How does a small helical protein grip a surface on which greasy side chains lie among hydroxyl groups and charges? That was the problem posed by this site on a STAS domain-containing protein. Burying a phenylalanine or a leucine is generally favorable, but any serine or glutamate covered along with it loses water and needs a new partner.

The target sequence was: MKELMTLGHARLCAEGSTLRITGRVGFEGAATMAEAGCDWLRSRSRGEAIVLDLEGVEEVSSAALSMMLEWQRALRHAGLVLSEVRLSSVLAQLTSLSGLEALVAPTPS

The starting minibinder, 70 residues long, was: MSKKERDKKKIKRLKSAIKDLKEKGNDEKSKKAILLAFIAFGPIILRAGDEELFKKLDEADDELMKLLKK

A model of the two together, with the target as the first chain:
């Protein structure tokens, strides 16, 4: 496990091909966290299968989902493959309320 | 109008929509639309890198989450 950044109550880590965020994320911290995650994604080899793991996000906020969308955008630009998105129960509920269940779907071939 | 000023106006519109939900009663369609706009707008604000915009958006998000939780 490689810690990419710790900012306030949030922690961004990389393990193998998994990008993991834990803790509490607001927009004030999410910009820095999003950029760090995007930088890590850009360092990956084209075609690498990536897991985005948000299971450890503890509090409901739209900033975490916004950050995840930004990472998926960067993933596409880098030619990576989205293998899986893992959500905490609170984020899964927010995704359902927003009608964005597709956020958890793997990248189709 | 500058990009920052356009983003400020969009945040202001989101805050106004949340206030309307509070005053007029919560309907599910309006809650879903505002939440979706928030999530879609978030990446744009994250890329802007402007701390003032982050703070304004956090304030609006906090109010929206309160309405969703009851």
């Amino acid at each position: 496990m490689k810690e990419l950044m710790t900012l306030g109550h949030a922690r961004l880590c990389a393990e193998g091909s998994t990008l993991r965020i834990t803790g509490r994320v607001g927009f004030e911290g999410a910009a820095t966290m999003a950029e760090a995650g995007c930088d890590w994604l850009r360092s990956r080899s084209r075609g690498e299968a990536i897991v985005l793991d948000l299971e450890g996000v503890e509090e409901v906020s739209s900033a975490a989902l916004s950050m995840m969308l930004e990472w998926q955008r960067a993933l596409r630009h880098a030619g990576l493959v989205l293998s899986e998105v893992r959500l905490s129960s609170v984020l899964a509920q927010l995704t359902s309320l927003s009608g964005l269940e597709a956020l958890v779907a793997p990248t189709p071939s | 109008m500058s990009k920052k000023e356009r983003d400020k106006k969009k945040i202001k519109r989101l805050k106004s929509a949340i206030k309307d939900l509070k005053e007029k009663g919560n309907d599910e369609k309006s809650k879903k639309a505002i939440l979706l706009a928030f999530i879609a707008f978030g990446p744009i604000i994250l890329r802007a890198g402007d701390e003032e915009l982050f703070k304004k958006l956090d304030e609006a998000d906090d109010e929206l989450m309160k309405l969703l939780k009851k």

The binder faced the site with its second and third helices. Each variant was made from, and compared with, the best design so far, called the template. All structures were computed, and the effect of each substitution was inferred from a model's assessment of the interface rather than measured.

## Variant 1: position 42

We began in helix 2 with p.Gly42Met, at a glycine that only grazed target Phe27 and Ser66. The substitution was predicted to weaken binding and was dropped. The model could no longer place the binder reliably, perhaps because methionine needed room that this close approach did not offer.

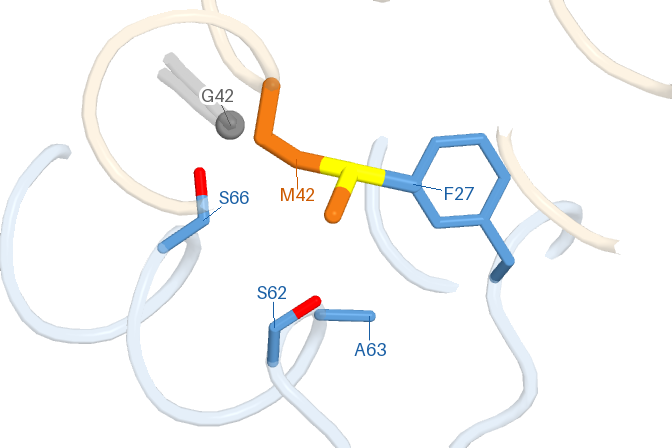
The p.Gly42Met site with target Phe27, Ser62, Ala63 and Ser66; close-ups show old side chains in gray, new ones in orange and target residues in blue. In every panel, a dashed line is a polar contact in that particular model; some don't hold up in repeat predictions, and the text doesn't count them.

## Variant 2: position 39

Next came p.Ile39Phe, also in helix 2. The isoleucine lay against target Leu65, Leu69 and Leu100, and its backbone hydrogen-bonded to Ser66. Predicted affinity hardly moved, so the template stayed. Phenylalanine kept target Leu65 and Leu100 while trading Leu69 and the hydrogen bond for contact with Ser62 and Ser98, apparently an even exchange.

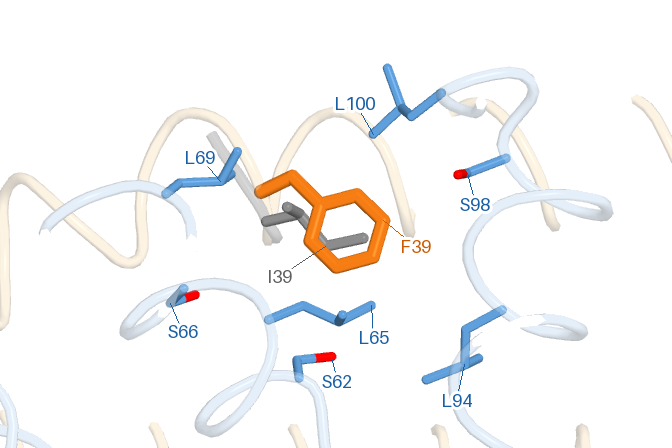
The p.Ile39Phe substitution among target Leu65, Ser66, Leu69 and Leu100.

## Variant 3: position 54

In helix 3, p.Phe54Leu replaced a ring that touched target Phe27, Glu28 and Ala31. Predicted affinity rose, and this variant became the template. Leucine retained target Phe27 and Ala31 but left Glu28. Nearby, binder Glu51 no longer sat close to that like charge and bonded to the backbone of target Gly29. The smaller side chain may have let the helix settle more comfortably.

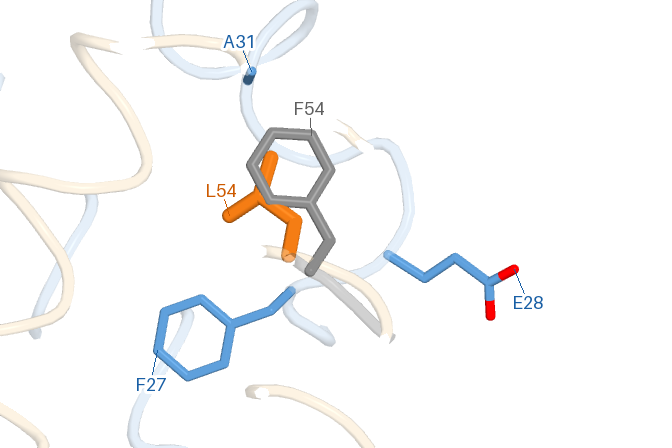
The p.Phe54Leu substitution beside target Phe27, Glu28 and Ala31.

## Variant 4: position 36

With p.Leu36Arg, a helix 2 leucine resting on target Leu100 gave way to a charged residue. This was predicted to boost binding and was carried forward. Arginine still touched target Leu100, added Ser98, and hydrogen-bonded to the backbone of Ser98 and Gly99. Its hydrocarbon stem probably stood in for leucine while its tip satisfied exposed carbonyls.

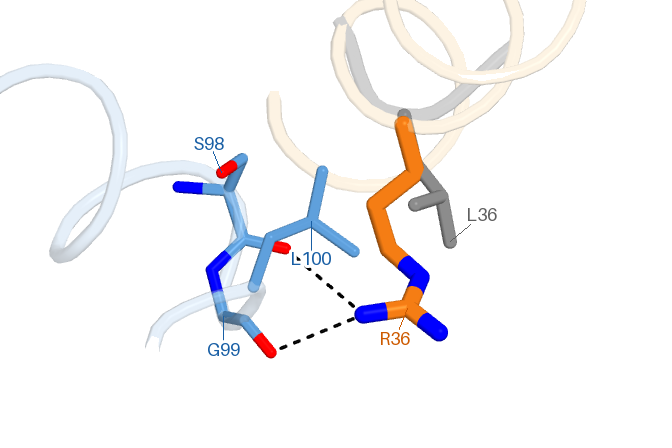
The p.Leu36Arg substitution with target Ser98, Gly99 and Leu100.

## Variant 5: position 61

The substitution p.Asp61Tyr removed a helix 3 aspartate that contacted target Phe27 and hydrogen-bonded to both the backbone and side chain of Ser62. By the model, this variant was less likely to bind, and it was set aside. Tyrosine spread across target Val60, Ser61, Ser62 and Leu94 without those bonds, suggesting that broader contact could not replace a well-matched polar pairing.

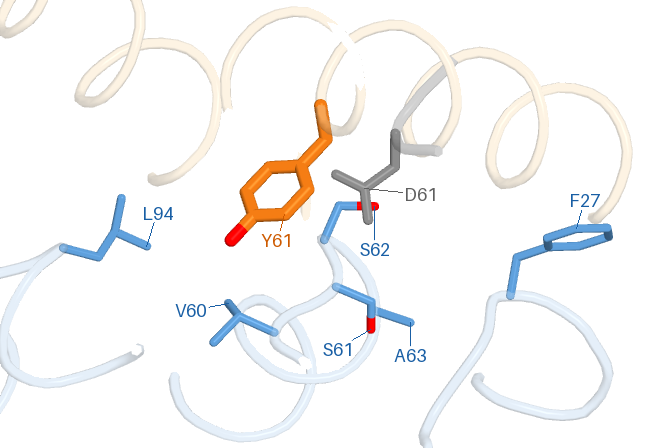
The p.Asp61Tyr substitution near target Phe27, Val60, Ser62 and Leu94.

## Variant 6: position 69

At the end of helix 3, p.Lys69Trp replaced a lysine that just brushed target Val60. Predicted binding was essentially unchanged, and lysine stayed. Tryptophan reached target Val60, Gln93 and Leu94, so the contacts did not explain the lack of benefit.

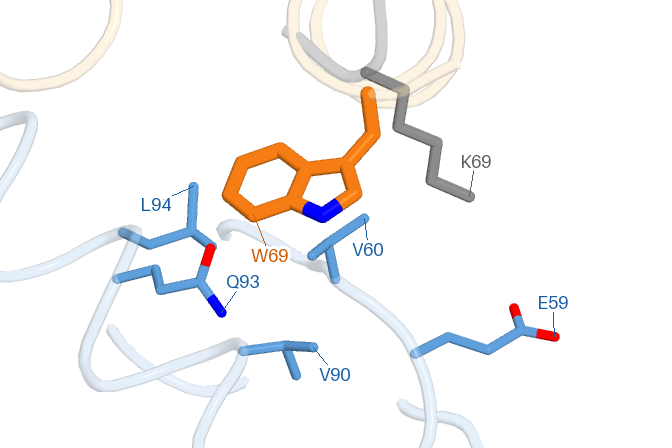
The p.Lys69Trp substitution with target Val60, Gln93 and Leu94.

## Variant 7: position 51

Near the other end of that helix, p.Glu51Phe replaced the glutamate bonded to the backbone of target Gly29. The change was predicted to be harmful and was not kept. Phenylalanine lost the bond and leaned on target Glu28, probably a poor neighbor for a nonpolar ring.

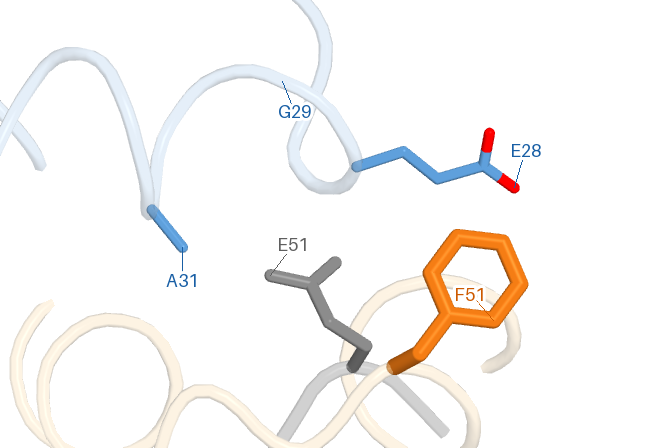
The p.Glu51Phe substitution beside target Glu28, Gly29 and Ala31.

## Variant 8: position 68

Then came p.Leu68Gln, at a helix 3 leucine touching target Leu97. It was predicted to be harmless but no improvement, leaving the template as it was. Glutamine preserved the contact, which suggested that this peripheral position did not require a strongly hydrophobic residue.

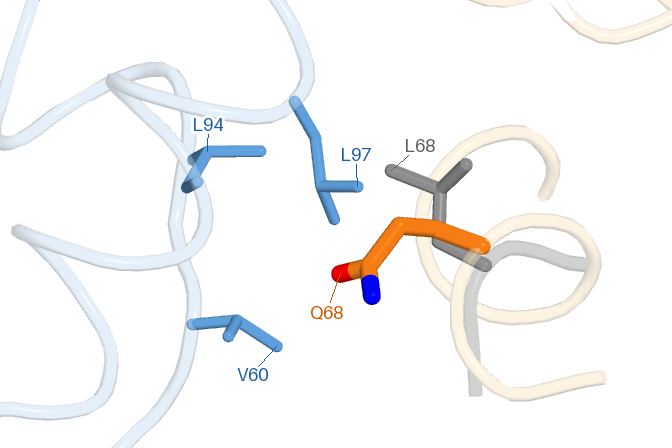
The p.Leu68Gln substitution near target Val60, Leu94 and Leu97.

## Variant 9: positions 43 and 46

Two helix 2 residues changed together in p.Pro43Gln/p.Leu46Ile. The proline had touched target Ser66 and Leu69, and the leucine target Ala30, Ser66 and Met67. The pair was predicted to strengthen binding and entered the template.

Glutamine lay along target Leu69 and Glu70, hydrogen-bonding to the backbone of the first and the side chain of the second. Isoleucine kept the leucine's partners and added target Phe27. New polar bonds, closer packing or the removal of a proline from a helix could each have helped, but neither substitution was tested alone.

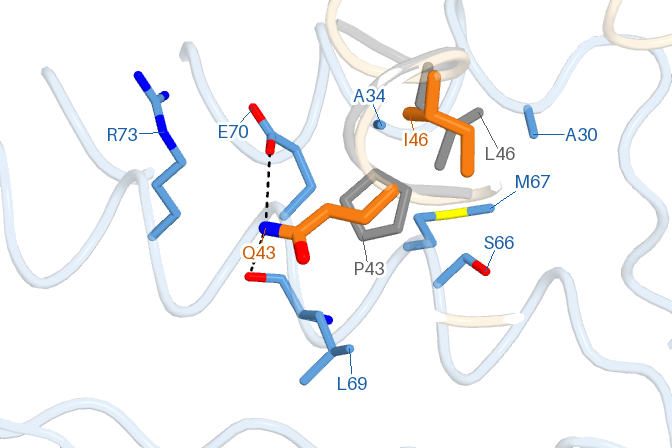
The p.Pro43Gln/p.Leu46Ile substitutions with target Ala30, Ser66, Met67, Leu69 and Glu70.

## Variant 10: position 42

With p.Gly42Gln, we returned to the glycine that skimmed target Phe27 and Ser66. Predicted affinity fell sharply, and glycine was retained. Glutamine did hydrogen-bond to target Ser62 and Ser66 and touch Phe27, but binder Phe38 and Ile46 both lost that ring. Together with the methionine result, this suggested that a long side chain here disrupted the surrounding fit, whatever its polarity.

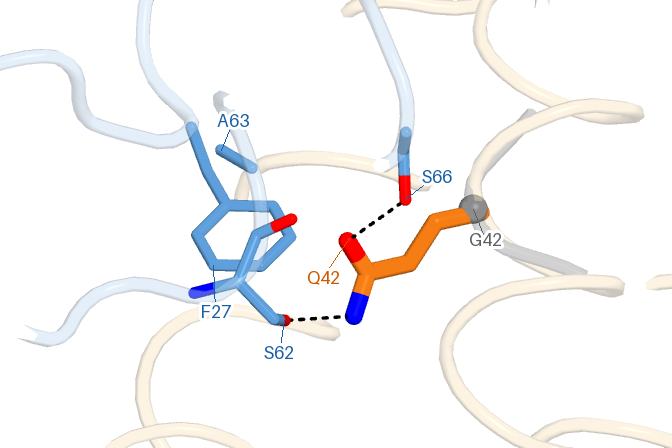
The p.Gly42Gln substitution among target Phe27, Ser62, Ala63 and Ser66.

## Variant 11: position 55

In helix 3, p.Lys55Arg exchanged one positive residue for another, where lysine had made glancing contact with target Glu28. The model predicted no appreciable change in binding, and the template stood. Arginine met that glutamate more fully but formed no salt bridge, perhaps explaining why it added little.

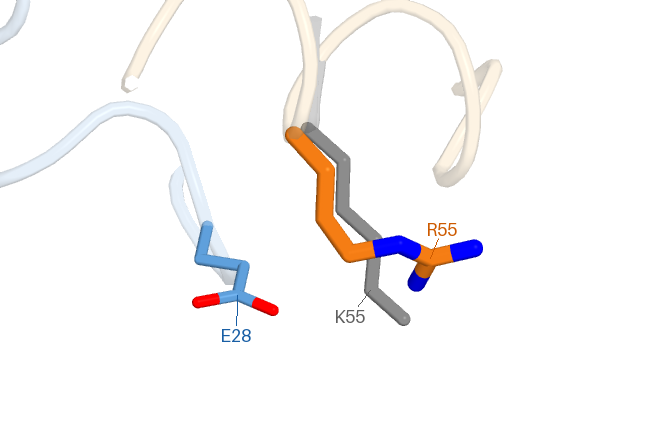
The p.Lys55Arg substitution beside target Glu28.

## Variant 12: position 65

Further along helix 3, p.Met65Trp enlarged a residue that sat against target Val60. This was predicted to diminish binding and was discarded. Tryptophan kept target Val60, reached Leu94 and hydrogen-bonded to Ser62. However, binder Asp61 lost its packing against that serine and its bond to the serine's backbone, so the ring may have disturbed a more valuable interaction than it supplied.

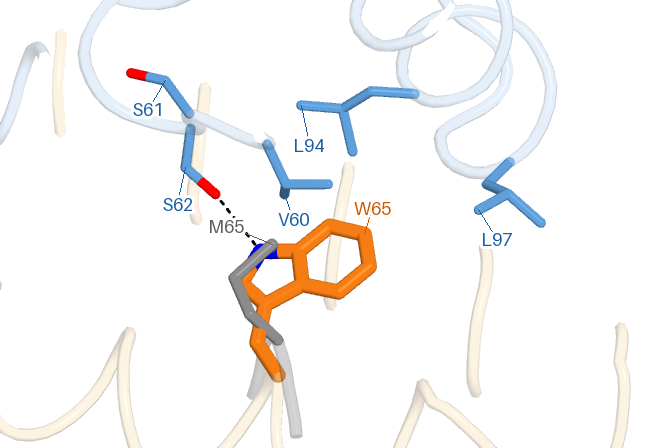
The p.Met65Trp substitution with target Val60, Ser62 and Leu94.

## Variant 13: position 38

The substitution p.Phe38Tyr added a hydroxyl to a helix 2 ring lying against target Phe27 and Ser62. Predicted affinity fell, so phenylalanine remained. Tyrosine had the same partners but gained no hydrogen bond to the target, and binder Asp61 again lost its bond to the backbone of target Ser62. The hydroxyl plausibly crowded that pairing.

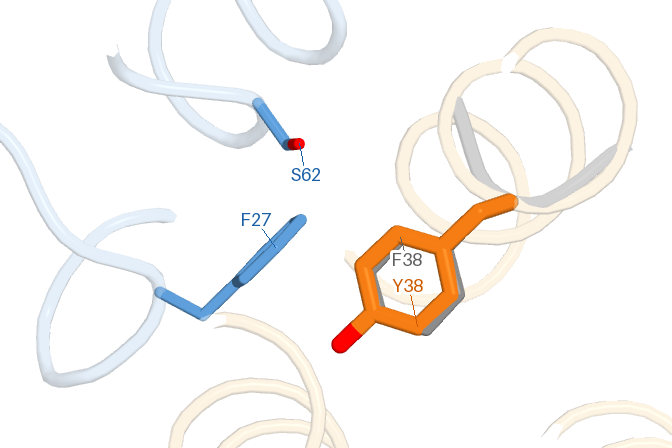
The p.Phe38Tyr substitution beside target Phe27 and Ser62.

## Variant 14: position 39

In p.Ile39Lys, a charge replaced the isoleucine, which by then contacted target Ser62, Leu65 and Leu100 and bonded through its backbone to Ser66. The model made this variant far less likely to bind, and it went no further. Lysine kept both leucine contacts and the backbone bond. Since phenylalanine had been tolerated here, the likely cost was burying a charge among hydrophobic side chains.

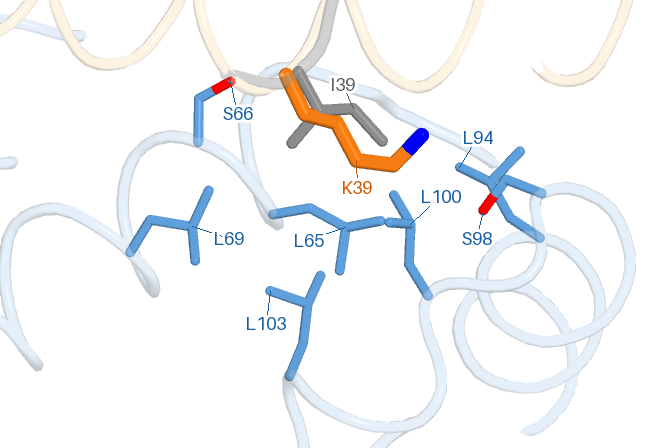
The p.Ile39Lys substitution among target Leu65, Leu69, Leu100 and Leu103.

## Variant 15: position 57

Back in helix 3, p.Leu57Met changed a leucine that rested on target Phe27. The substitution was predicted to be helpful and joined the template. Methionine touched the same ring, while binder Asp58 gained a bond to the backbone of target Glu28 and binder Leu35 lost target Leu94. A flexible, unbranched chain may have fitted the ring better, though the contacts did not settle the cause.

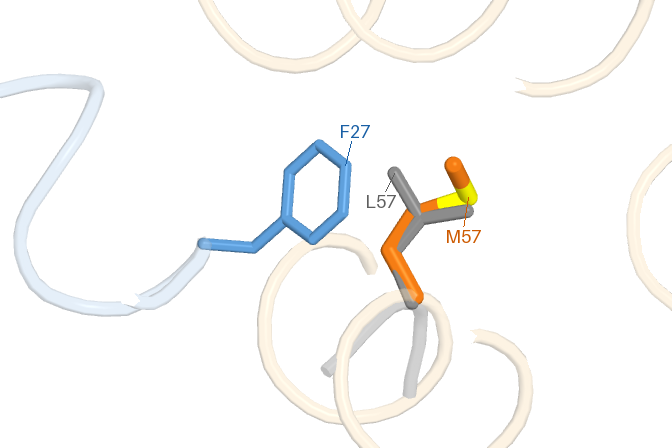
The p.Leu57Met substitution beside target Phe27.

## Variant 16: positions 35 and 39

The pair p.Leu35Asn/p.Ile39Thr made two helix 2 residues polar. The leucine had covered target Leu97 and Ser98, and the isoleucine target Ser62, Leu65 and Leu100. Binding was predicted to weaken greatly, and the template was kept. No dependable arrangement of the complex emerged. Loss of hydrophobic cover for the target's leucines was a plausible cause, although the two substitutions could not be judged separately.

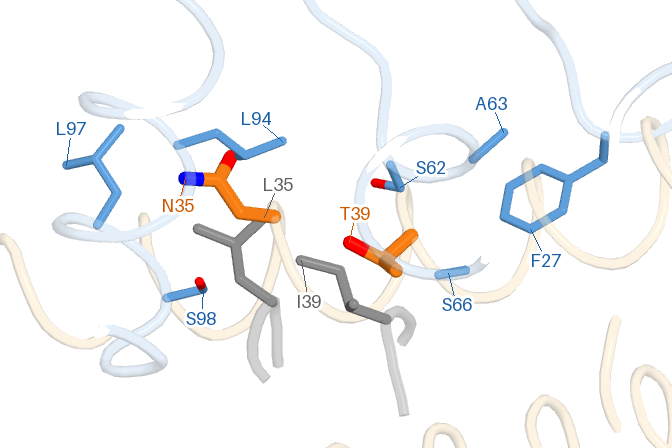
The p.Leu35Asn/p.Ile39Thr variant laid onto the template's pose, with target Ser62, Ser66, Leu94, Leu97 and Ser98.

## What the predictions favored

The best design overall carried p.Leu36Arg/p.Pro43Gln/p.Leu46Ile/p.Phe54Leu/p.Leu57Met. Its interface was modelled with confidence, and it was predicted to be far more likely to bind than the starting design.

Its sequence was: MSKKERDKKKIKRLKSAIKDLKEKGNDEKSKKAILRAFIAFGQIIIRAGDEELLKKMDEADDELMKLLKK

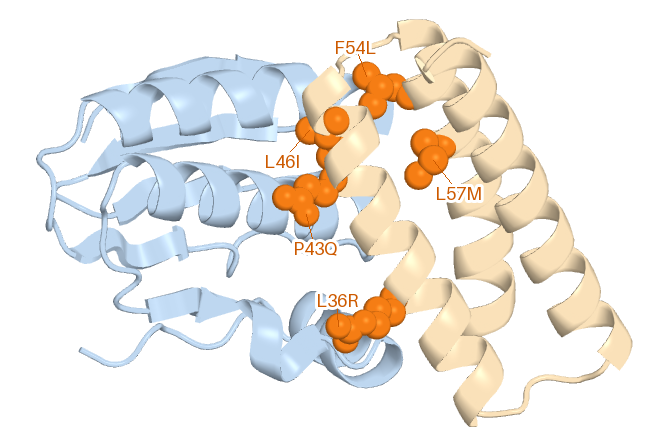
The whole final complex, with the target in pale blue, the binder in pale orange and side chains that differ from the start as orange spheres.

The predictions favored hydrophobic cover for two patches. Target Phe27 was surrounded by binder Phe38, Ile46, Leu54 and Met57, with leucine preferred over phenylalanine at 54 and methionine over leucine at 57. Target Leu65, Leu97 and Leu100 were met by nonpolar residues at binder positions 35 and 39. Between the patches, glycine was preferred at binder position 42.

Around this core, the favored polar residues had definite partners. Binder Arg36 reached the backbone of target Gly99, binder Asp58 the backbone of target Phe27 and Glu28, and binder Asp61 the backbone and hydroxyl of target Ser62. Target Glu70 formed a salt bridge with binder Arg47 and a hydrogen bond with binder Gln43, which was favored in combination with Ile46.

The model disfavored long side chains at binder position 42, a positive charge at 39, polar residues at 35 and 39 together, a ring hydroxyl at 38, and the aromatic replacements tried at 51, 61 and 65. Extra contact at 55 and 69 brought no predicted gain. Above all, the predictions favored a close hydrophobic fit that left the neighboring hydrogen bonds to target Ser62 intact.